Substitutions in a nanobody against excinuclease ABC subunit C

The target is bacterial excinuclease ABC subunit C: MFHVYLLRSCIHPQMTYIGFTTKDVSKRIAEHNRKLTKTTAPHIPWKVEVVVSFADRKRAEDFEYYLKAGSGYVFAKRHFWSENPGPTKLAK

The starting nanobody, numbered sequentially along its chain, is: QVQLVESGGGLVQAGGSLRLSCAASGRTSSIFLVGWFRQAQGKEREFVATIFWIGGLTYYTNSVKGRFTISRDDATNTVYLQMNSLKPEDTAIYYCAAATTKIVVNIDGPSGYDYWGQGTQVTVSS

Structure prediction before any mutation:
Amino acid sequence: MFHVYLLRSCIHPQMTYIGFTTKDVSKRIAEHNRKLTKTTAPHIPWKVEVVVSFADRKRAEDFEYYLKAGSGYVFAKRHFWSENPGPTKLAK
Amino acid sequence: QVQLVESGGGLVQAGGSLRLSCAASGRTSSIFLVGWFRQAQGKEREFVATIFWIGGLTYYTNSVKGRFTISRDDATNTVYLQMNSLKPEDTAIYYCAAATTKIVVNIDGPSGYDYWGQGTQVTVSS
Repeated sequence: MFHVYLLRSCIHPQMTYIGFTTKDVSKRIAEHNRKLTKTTAPHIPWKVEVVVSFADRKRAEDFEYYLKAGSGYVFAKRHFWSENPGPTKLAK
Repeated sequence: QVQLVESGGGLVQAGGSLRLSCAASGRTSSIFLVGWFRQAQGKEREFVATIFWIGGLTYYTNSVKGRFTISRDDATNTVYLQMNSLKPEDTAIYYCAAATTKIVVNIDGPSGYDYWGQGTQVTVSS
């Protein structure tokens, strides 16, 4: 299985991280929270907000690339993370 | 709790078109993904297409790209599968499925989806 995941920093809520792993996602997030990943270590602890898993590696890689690109990042910010009672008008 | 009801199946000649509908009811605000799956006789249920409930990003299995289109009507909480250029190998029971969490174990497999419709038969004759 191929996992694309979105994390949010518990102490810096504006900080998010998009990752890809073939490992168990819980174990991978635990690695982040043990400062085992250089880019995420300054903002621990992290909580998972979205996981989308694929049986097809290419679809997972395409999805990761999309989310990291400008338009995909805006999509994720507006639709995956802004789930409070007043969703953005761009989603409708 | 979400309920899904499929409709629009039937018999069609090769090269023809059908539109399947999946009407969602219940706690539809909890829906993250809606997917279409199909099961041909003697085979496992296979992924066809999925749509993110909000934002409308779509994914398709390779064999239906360019022929099938998944879409959503926000006003009616209905997801459609427009099937064009149908082939005999598209013959199957088609199922609508929904994932209601943002933790989706397998977007392109049945285990990623929590709620399922009853299925609708599509038969494509040569």

All structures and outcomes here come from computation, and none has been measured.

When Phe32 to Asn is introduced into the binder's CDR1, the predicted complex is weaker. The phenyl ring rests against target Val52 and Phe80, and the mutant cannot be placed reliably. A small polar amide is probably a poor cover for that greasy patch.

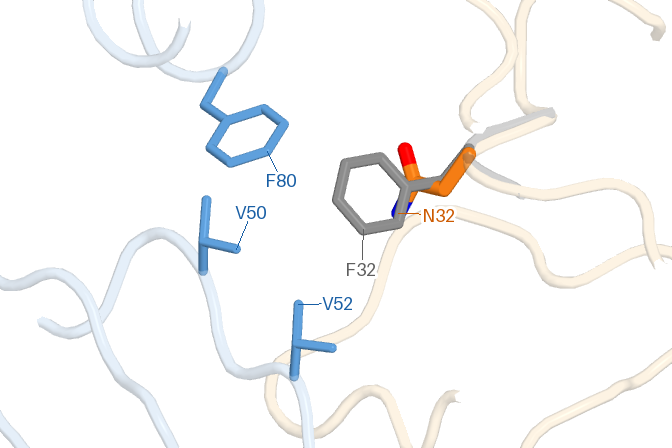
Phe32 to Asn, overlaid on the earlier pose, with the old side chain gray, the new one orange, and target Val50, Val52 and Phe80 blue. Throughout, dashed lines are the polar contacts of just the one model drawn; the description keeps to bonds found in a majority of the models.

Val104 to Trp, in CDR3, seems to hurt predicted binding. The valine makes main-chain hydrogen bonds to target strand residues Val51 and Ser53. The bulky indole may disturb that pairing in this background, but there is no dependable model to show it.

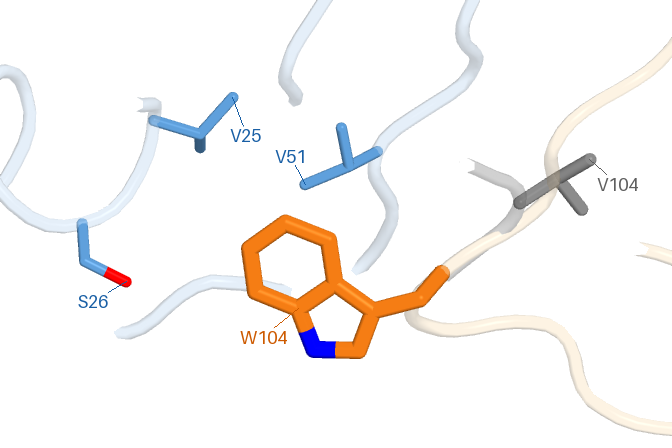
Val104 to Trp, with target Val25, Ser26 and Val51.

The computed outcome of Phe52 to Tyr, Asn106 to Met and Asp108 to Glu is a loss of binding. In the starting binder, Phe52 of CDR2 meets target Val52, Phe63 and Phe80, and Asn106 of CDR3 meets target Met1. Nearby Asp108 hydrogen-bonds to the target backbone at Ala55 and Asp56 and forms a salt bridge with target Arg59. The mutant's placement is uncertain, and no single substitution can be blamed.

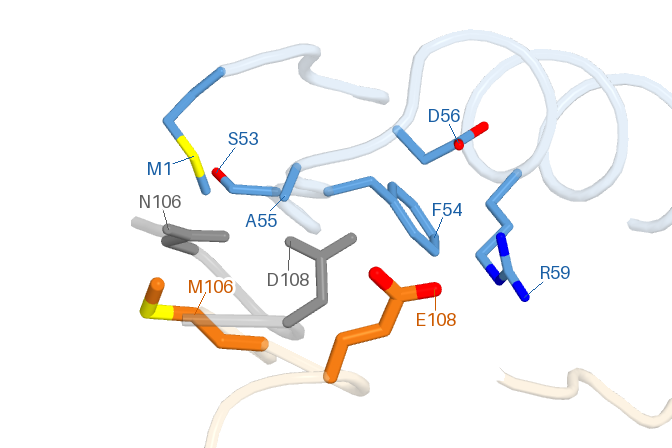
Asp108 to Glu and Asn106 to Met, with target Met1, Ala55, Asp56 and Arg59.

After Asp108 to Tyr, the binder is expected to bind more loosely. No clear binding mode emerges, but a phenol cannot replace the carboxylate's charge pairing with target Arg59.

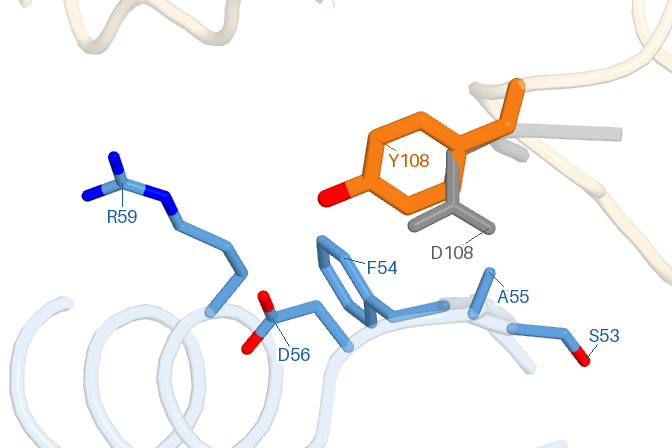
Asp108 to Tyr, with target Phe54, Ala55, Asp56 and Arg59.

According to the prediction, Asp108 to Leu makes the binder worse at holding the target. The geometry is again unresolved. Leucine is closer to aspartate in shape, which suggests that the missing charge and hydrogen bonds are the problem.

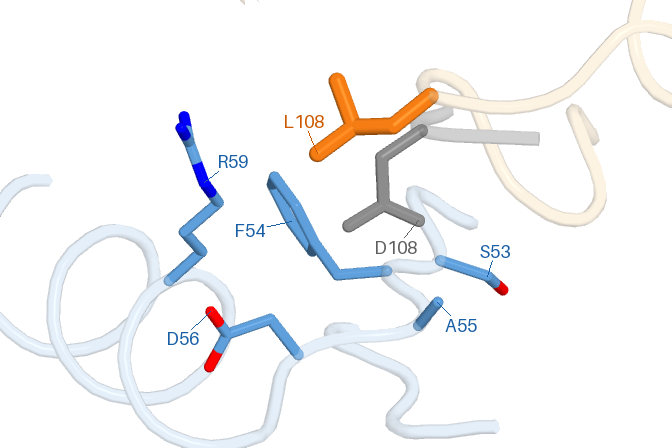
Asp108 to Leu, with target Phe54, Ala55, Asp56 and Arg59.

When Phe32 to Asp, Gly55 to Leu and Leu57 to Asp are introduced, the modelled complex is weaker, with no settled arrangement. Binder Leu57 normally lies against target Phe63, Tyr66 and Phe75, while Gly55 only grazes that last ring. Putting two carboxylates against hydrophobic surface is a plausible cost.

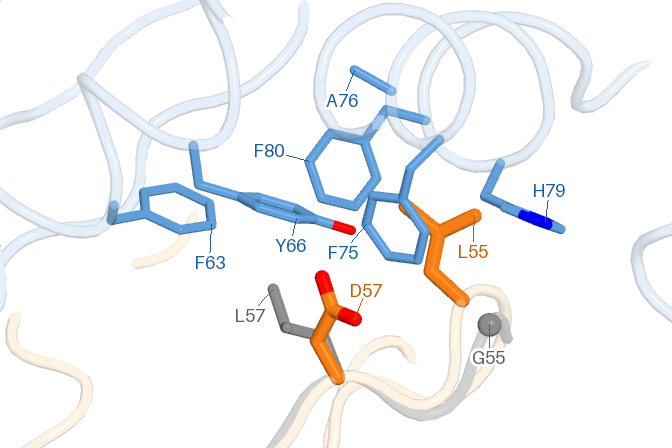
Leu57 to Asp and Gly55 to Leu, overlaid on the earlier pose, with target Phe63, Tyr66 and Phe75.

The combination of Ile54 to Trp, Gly55 to Thr and Val104 to Ile seems to hurt predicted binding. Binder Ile54 sits against target His79. All three replacements add bulk, so crowding is possible, but the model is too uncertain to explain the loss.

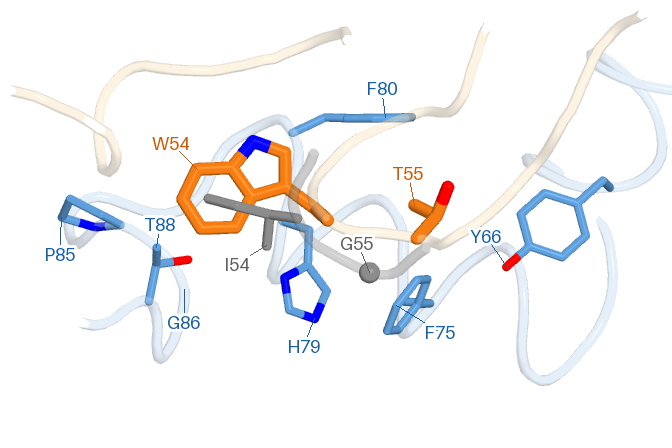
Ile54 to Trp and Gly55 to Thr, with target Tyr66, Phe75, His79 and Phe80.

The computed outcome of Tyr59 to Phe, in CDR2, is a gain in binding. The ring keeps its contacts with target Arg59 and Phe63 and now reaches target Phe54 as well. Losing the hydroxyl probably lets it settle more closely among these aromatics. This mutant becomes the current lead.

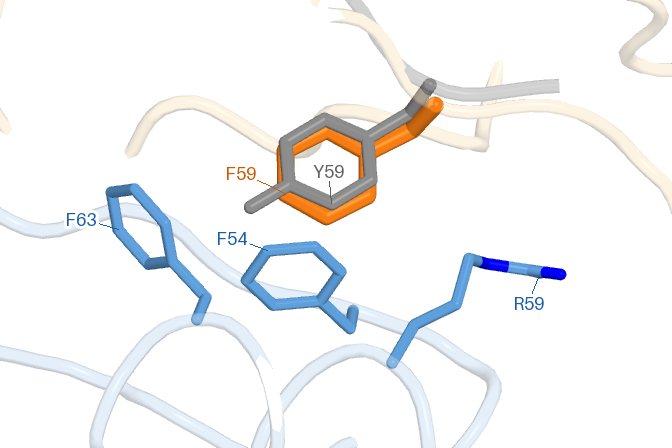
Tyr59 to Phe, with target Phe54, Arg59 and Phe63.

After Gly55 to Asp, Val105 to Phe and Asn106 to Lys, the binder is expected to bind far more loosely than the current lead. Binder Gly55 skims target Phe75 and His79, Val105 brushes target Ser53, and Asn106 leans on target Met1. Either new charge or the added ring could be responsible, and no trustworthy structure distinguishes them.

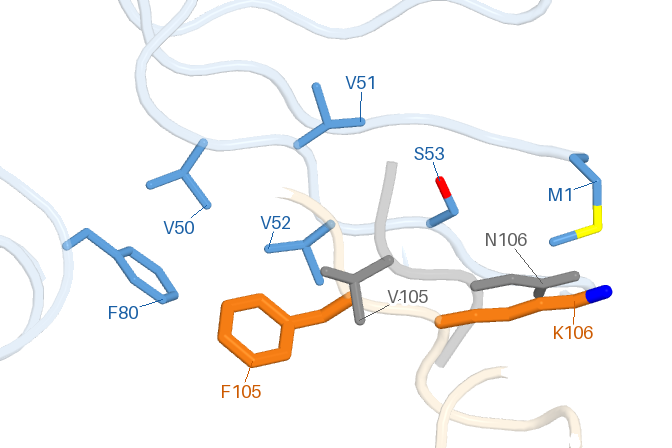
Val105 to Phe and Asn106 to Lys, with target Met1, Val51, Val52 and Ser53.

According to the prediction, Gly55 to Val with Val104 to Trp makes the binder better at holding the target, and both join the current lead. Val55 now fits against target Phe75, Arg78 and His79. Trp104 trades the valine's main-chain bond to target Val51 for packing against target Val25 and Val51 and a hydrogen bond to target Ser53. The surroundings adjust: binder Phe32 shifts from target Val52 to Phe75 and His79, and binder Lys102 loses its contacts with target Val50 and Val51. The same tryptophan was unfavorable alone, so either Val55 outweighs its cost, or the presence of Val55 or Phe59 lets it fit.

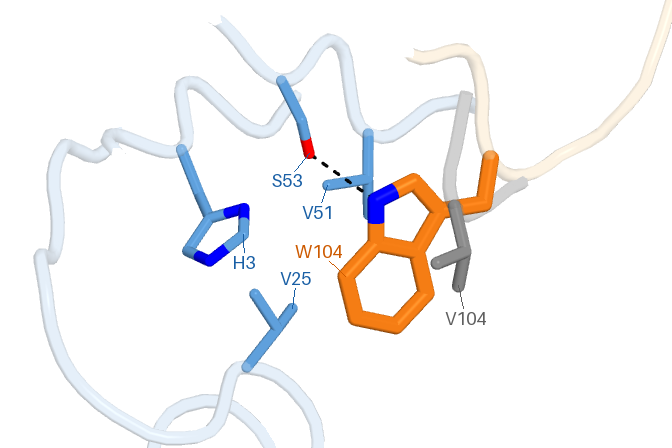
Val104 to Trp, with target His3, Val25, Val51 and Ser53.

Trp53 to Phe with Asp108 to Phe seems to hurt predicted binding badly, and gives no credible docking. Binder Trp53 has only a glancing contact with target His79. Given the earlier single substitutions, the lost aspartate is the likelier cause.

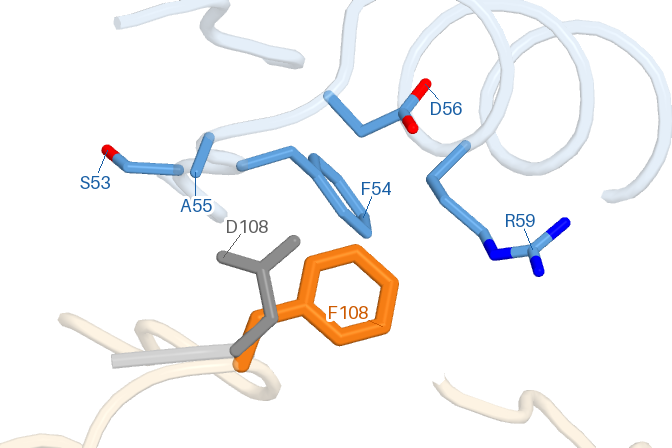
Asp108 to Phe, with target Phe54, Ala55, Asp56 and Arg59.

The computed outcome of Thr101 to Gln, Asn106 to Ile and Ile107 to Val, all in CDR3, is a gain in binding, and the current lead takes all three. Ile106 nestles against target Met1, which the asparagine by now scarcely reaches. Val107 gives up target Val52 but keeps target Phe54 and the main-chain bond to target Ser53. Gln101 touches target Phe80 more lightly than threonine does, and binder Asp108 regains its hydrogen bond to the backbone of target Asp56. That bond and the hydrophobic pairing with Met1 may explain the gain, though no substitution is isolated.

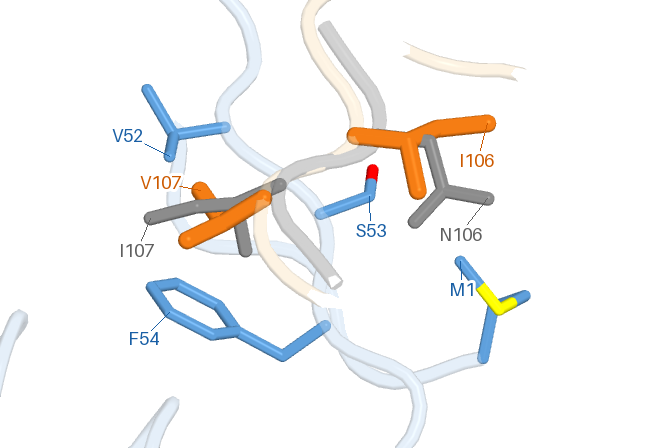
Ile107 to Val and Asn106 to Ile, with target Met1, Val52, Ser53 and Phe54.

When Ile54 to Asn and Trp104 to Val are introduced, the predicted complex is weaker. Asn54 keeps target His79 but loses Arg78. Val104 recovers the main-chain bond to target Val51 but lacks the tryptophan's contacts with target His3, Val25 and Ser53. Reduced packing at either site could account for the loss.

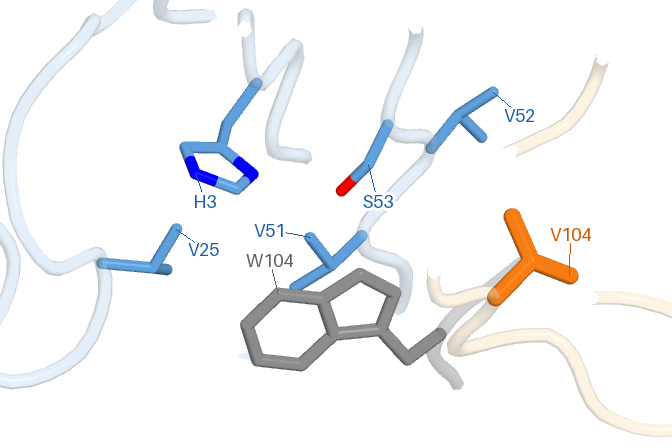
Trp104 to Val, with target His3, Val25, Val51 and Ser53.

The combination of Phe52 to Gln, Ile103 to Leu and Trp104 to Lys seems to hurt predicted binding severely, leaving the binder's position undefined. In the current lead, Phe52 lies against target Phe63 and Phe75, and Ile103 pairs its backbone with target Val51. Replacing two interface aromatics with polar chains probably matters more than the conservative leucine.

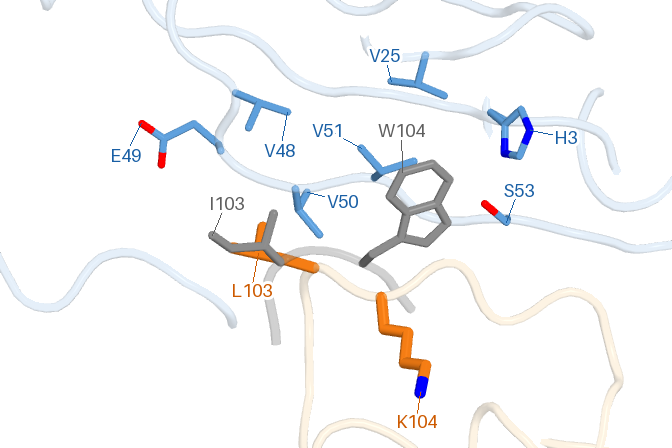
Ile103 to Leu and Trp104 to Lys, overlaid on the earlier pose, with target His3, Val25, Val50 and Val51.

The computed outcome of Phe59 to Tyr with Asp108 to Leu is a large loss of binding. There is no reliable structure to inspect, but the pair undoes a favorable substitution beside target Phe54 and repeats an unfavorable one beside target Arg59.

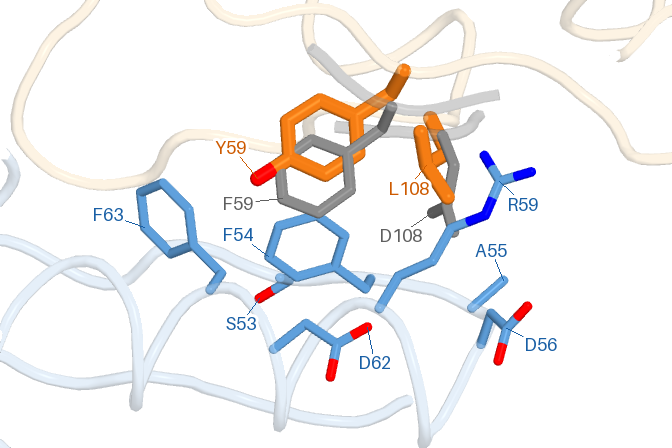
Asp108 to Leu and Phe59 to Tyr, with target Phe54, Ala55, Arg59 and Phe63.

After Asp108 to Asn, the binder is expected to bind far more loosely. The amide still contacts target Phe54 and hydrogen-bonds to the backbone of target Ala55, but the salt bridge to Arg59 and the bond to Asp56 are gone. Target Arg59 also loses binder Phe47, hydrogen-bonds to binder Asn62 and lies near the like charge of binder Lys65. Since the side chain's size hardly changes, this points strongly to the negative charge.

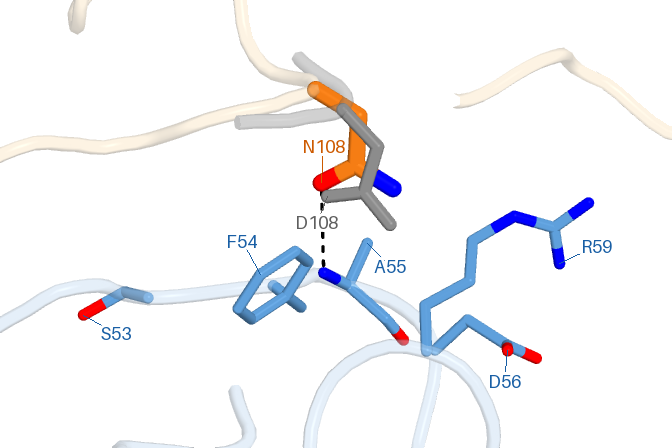
Asp108 to Asn, with target Phe54, Ala55, Asp56 and Arg59.

According to the prediction, Phe52 to His with Ile54 to Met makes the binder much worse at holding the target. A polar imidazole may suit target Phe63 and Phe75 poorly, and a flexible methionine may sit less snugly against target Arg78 and His79. Without a convincing model, both remain guesses.

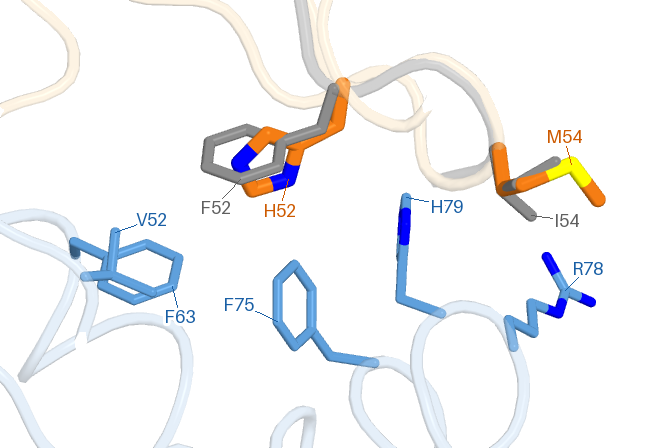
Phe52 to His and Ile54 to Met, overlaid on the earlier pose, with target Phe63, Phe75, Arg78 and His79.

When Phe32 to Arg, Val55 to Leu and Ile106 to Glu are introduced, the modelled complex is much weaker and its geometry doubtful. Charges replace the hydrophobic partners of target His79, Phe80 and Met1, and leucine may overfill the space beside target Phe75. These effects cannot be separated.

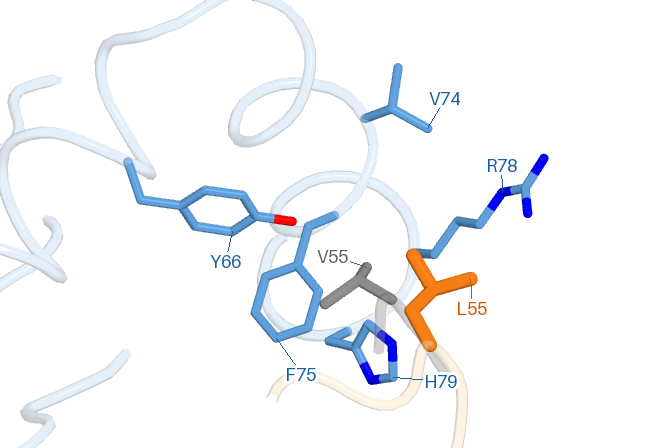
Val55 to Leu, with target Tyr66, Phe75, Arg78 and His79.

The best design carries Gly55 to Val, Tyr59 to Phe, Thr101 to Gln, Val104 to Trp, Asn106 to Ile and Ile107 to Val. Its interface is modelled with confidence, and it is predicted to bind far better than the starting nanobody.

Its sequence is: QVQLVESGGGLVQAGGSLRLSCAASGRTSSIFLVGWFRQAQGKEREFVATIFWIVGLTFYTNSVKGRFTISRDDATNTVYLQMNSLKPEDTAIYYCAAATQKIWVIVDGPSGYDYWGQGTQVTVSS

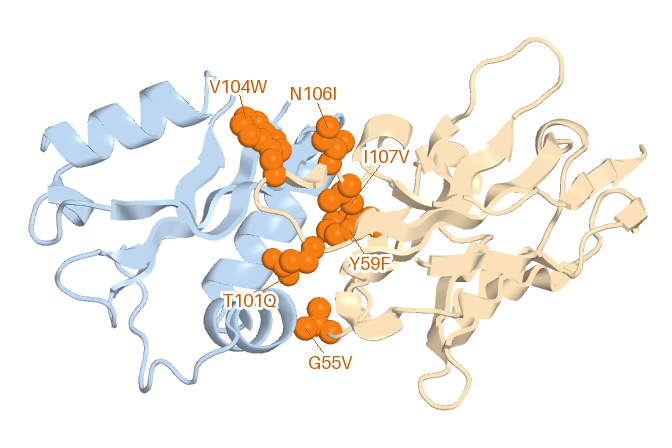
The final complex, with the target pale blue, the binder pale orange, and side chains that differ from the start as orange spheres.

The predictions favor a binder whose CDR3 backbone pairs with the target strand at Val51 and Ser53, here through residues 103, 105 and 107. The clearest side-chain preferences are aspartate at binder position 108, serving target Arg59 and the backbone of Ala55 and Asp56, and phenylalanine at binder positions 32 and 59, against target His79 and Phe80 and target Phe54 and Phe63 respectively.

On the less direct evidence of combined substitutions, they also favor a hydrophobic CDR2, with Phe52, Ile54, Val55 and Leu57 covering the target's helical surface, and Ile106 beside target Met1. Binder Trp104 fits against target His3, Val25 and Val51, but appears in an improved design only alongside Val55 and Phe59. The changes to avoid are polar or charged residues facing the target's aromatic patch, and replacement of binder Asp108, even by asparagine.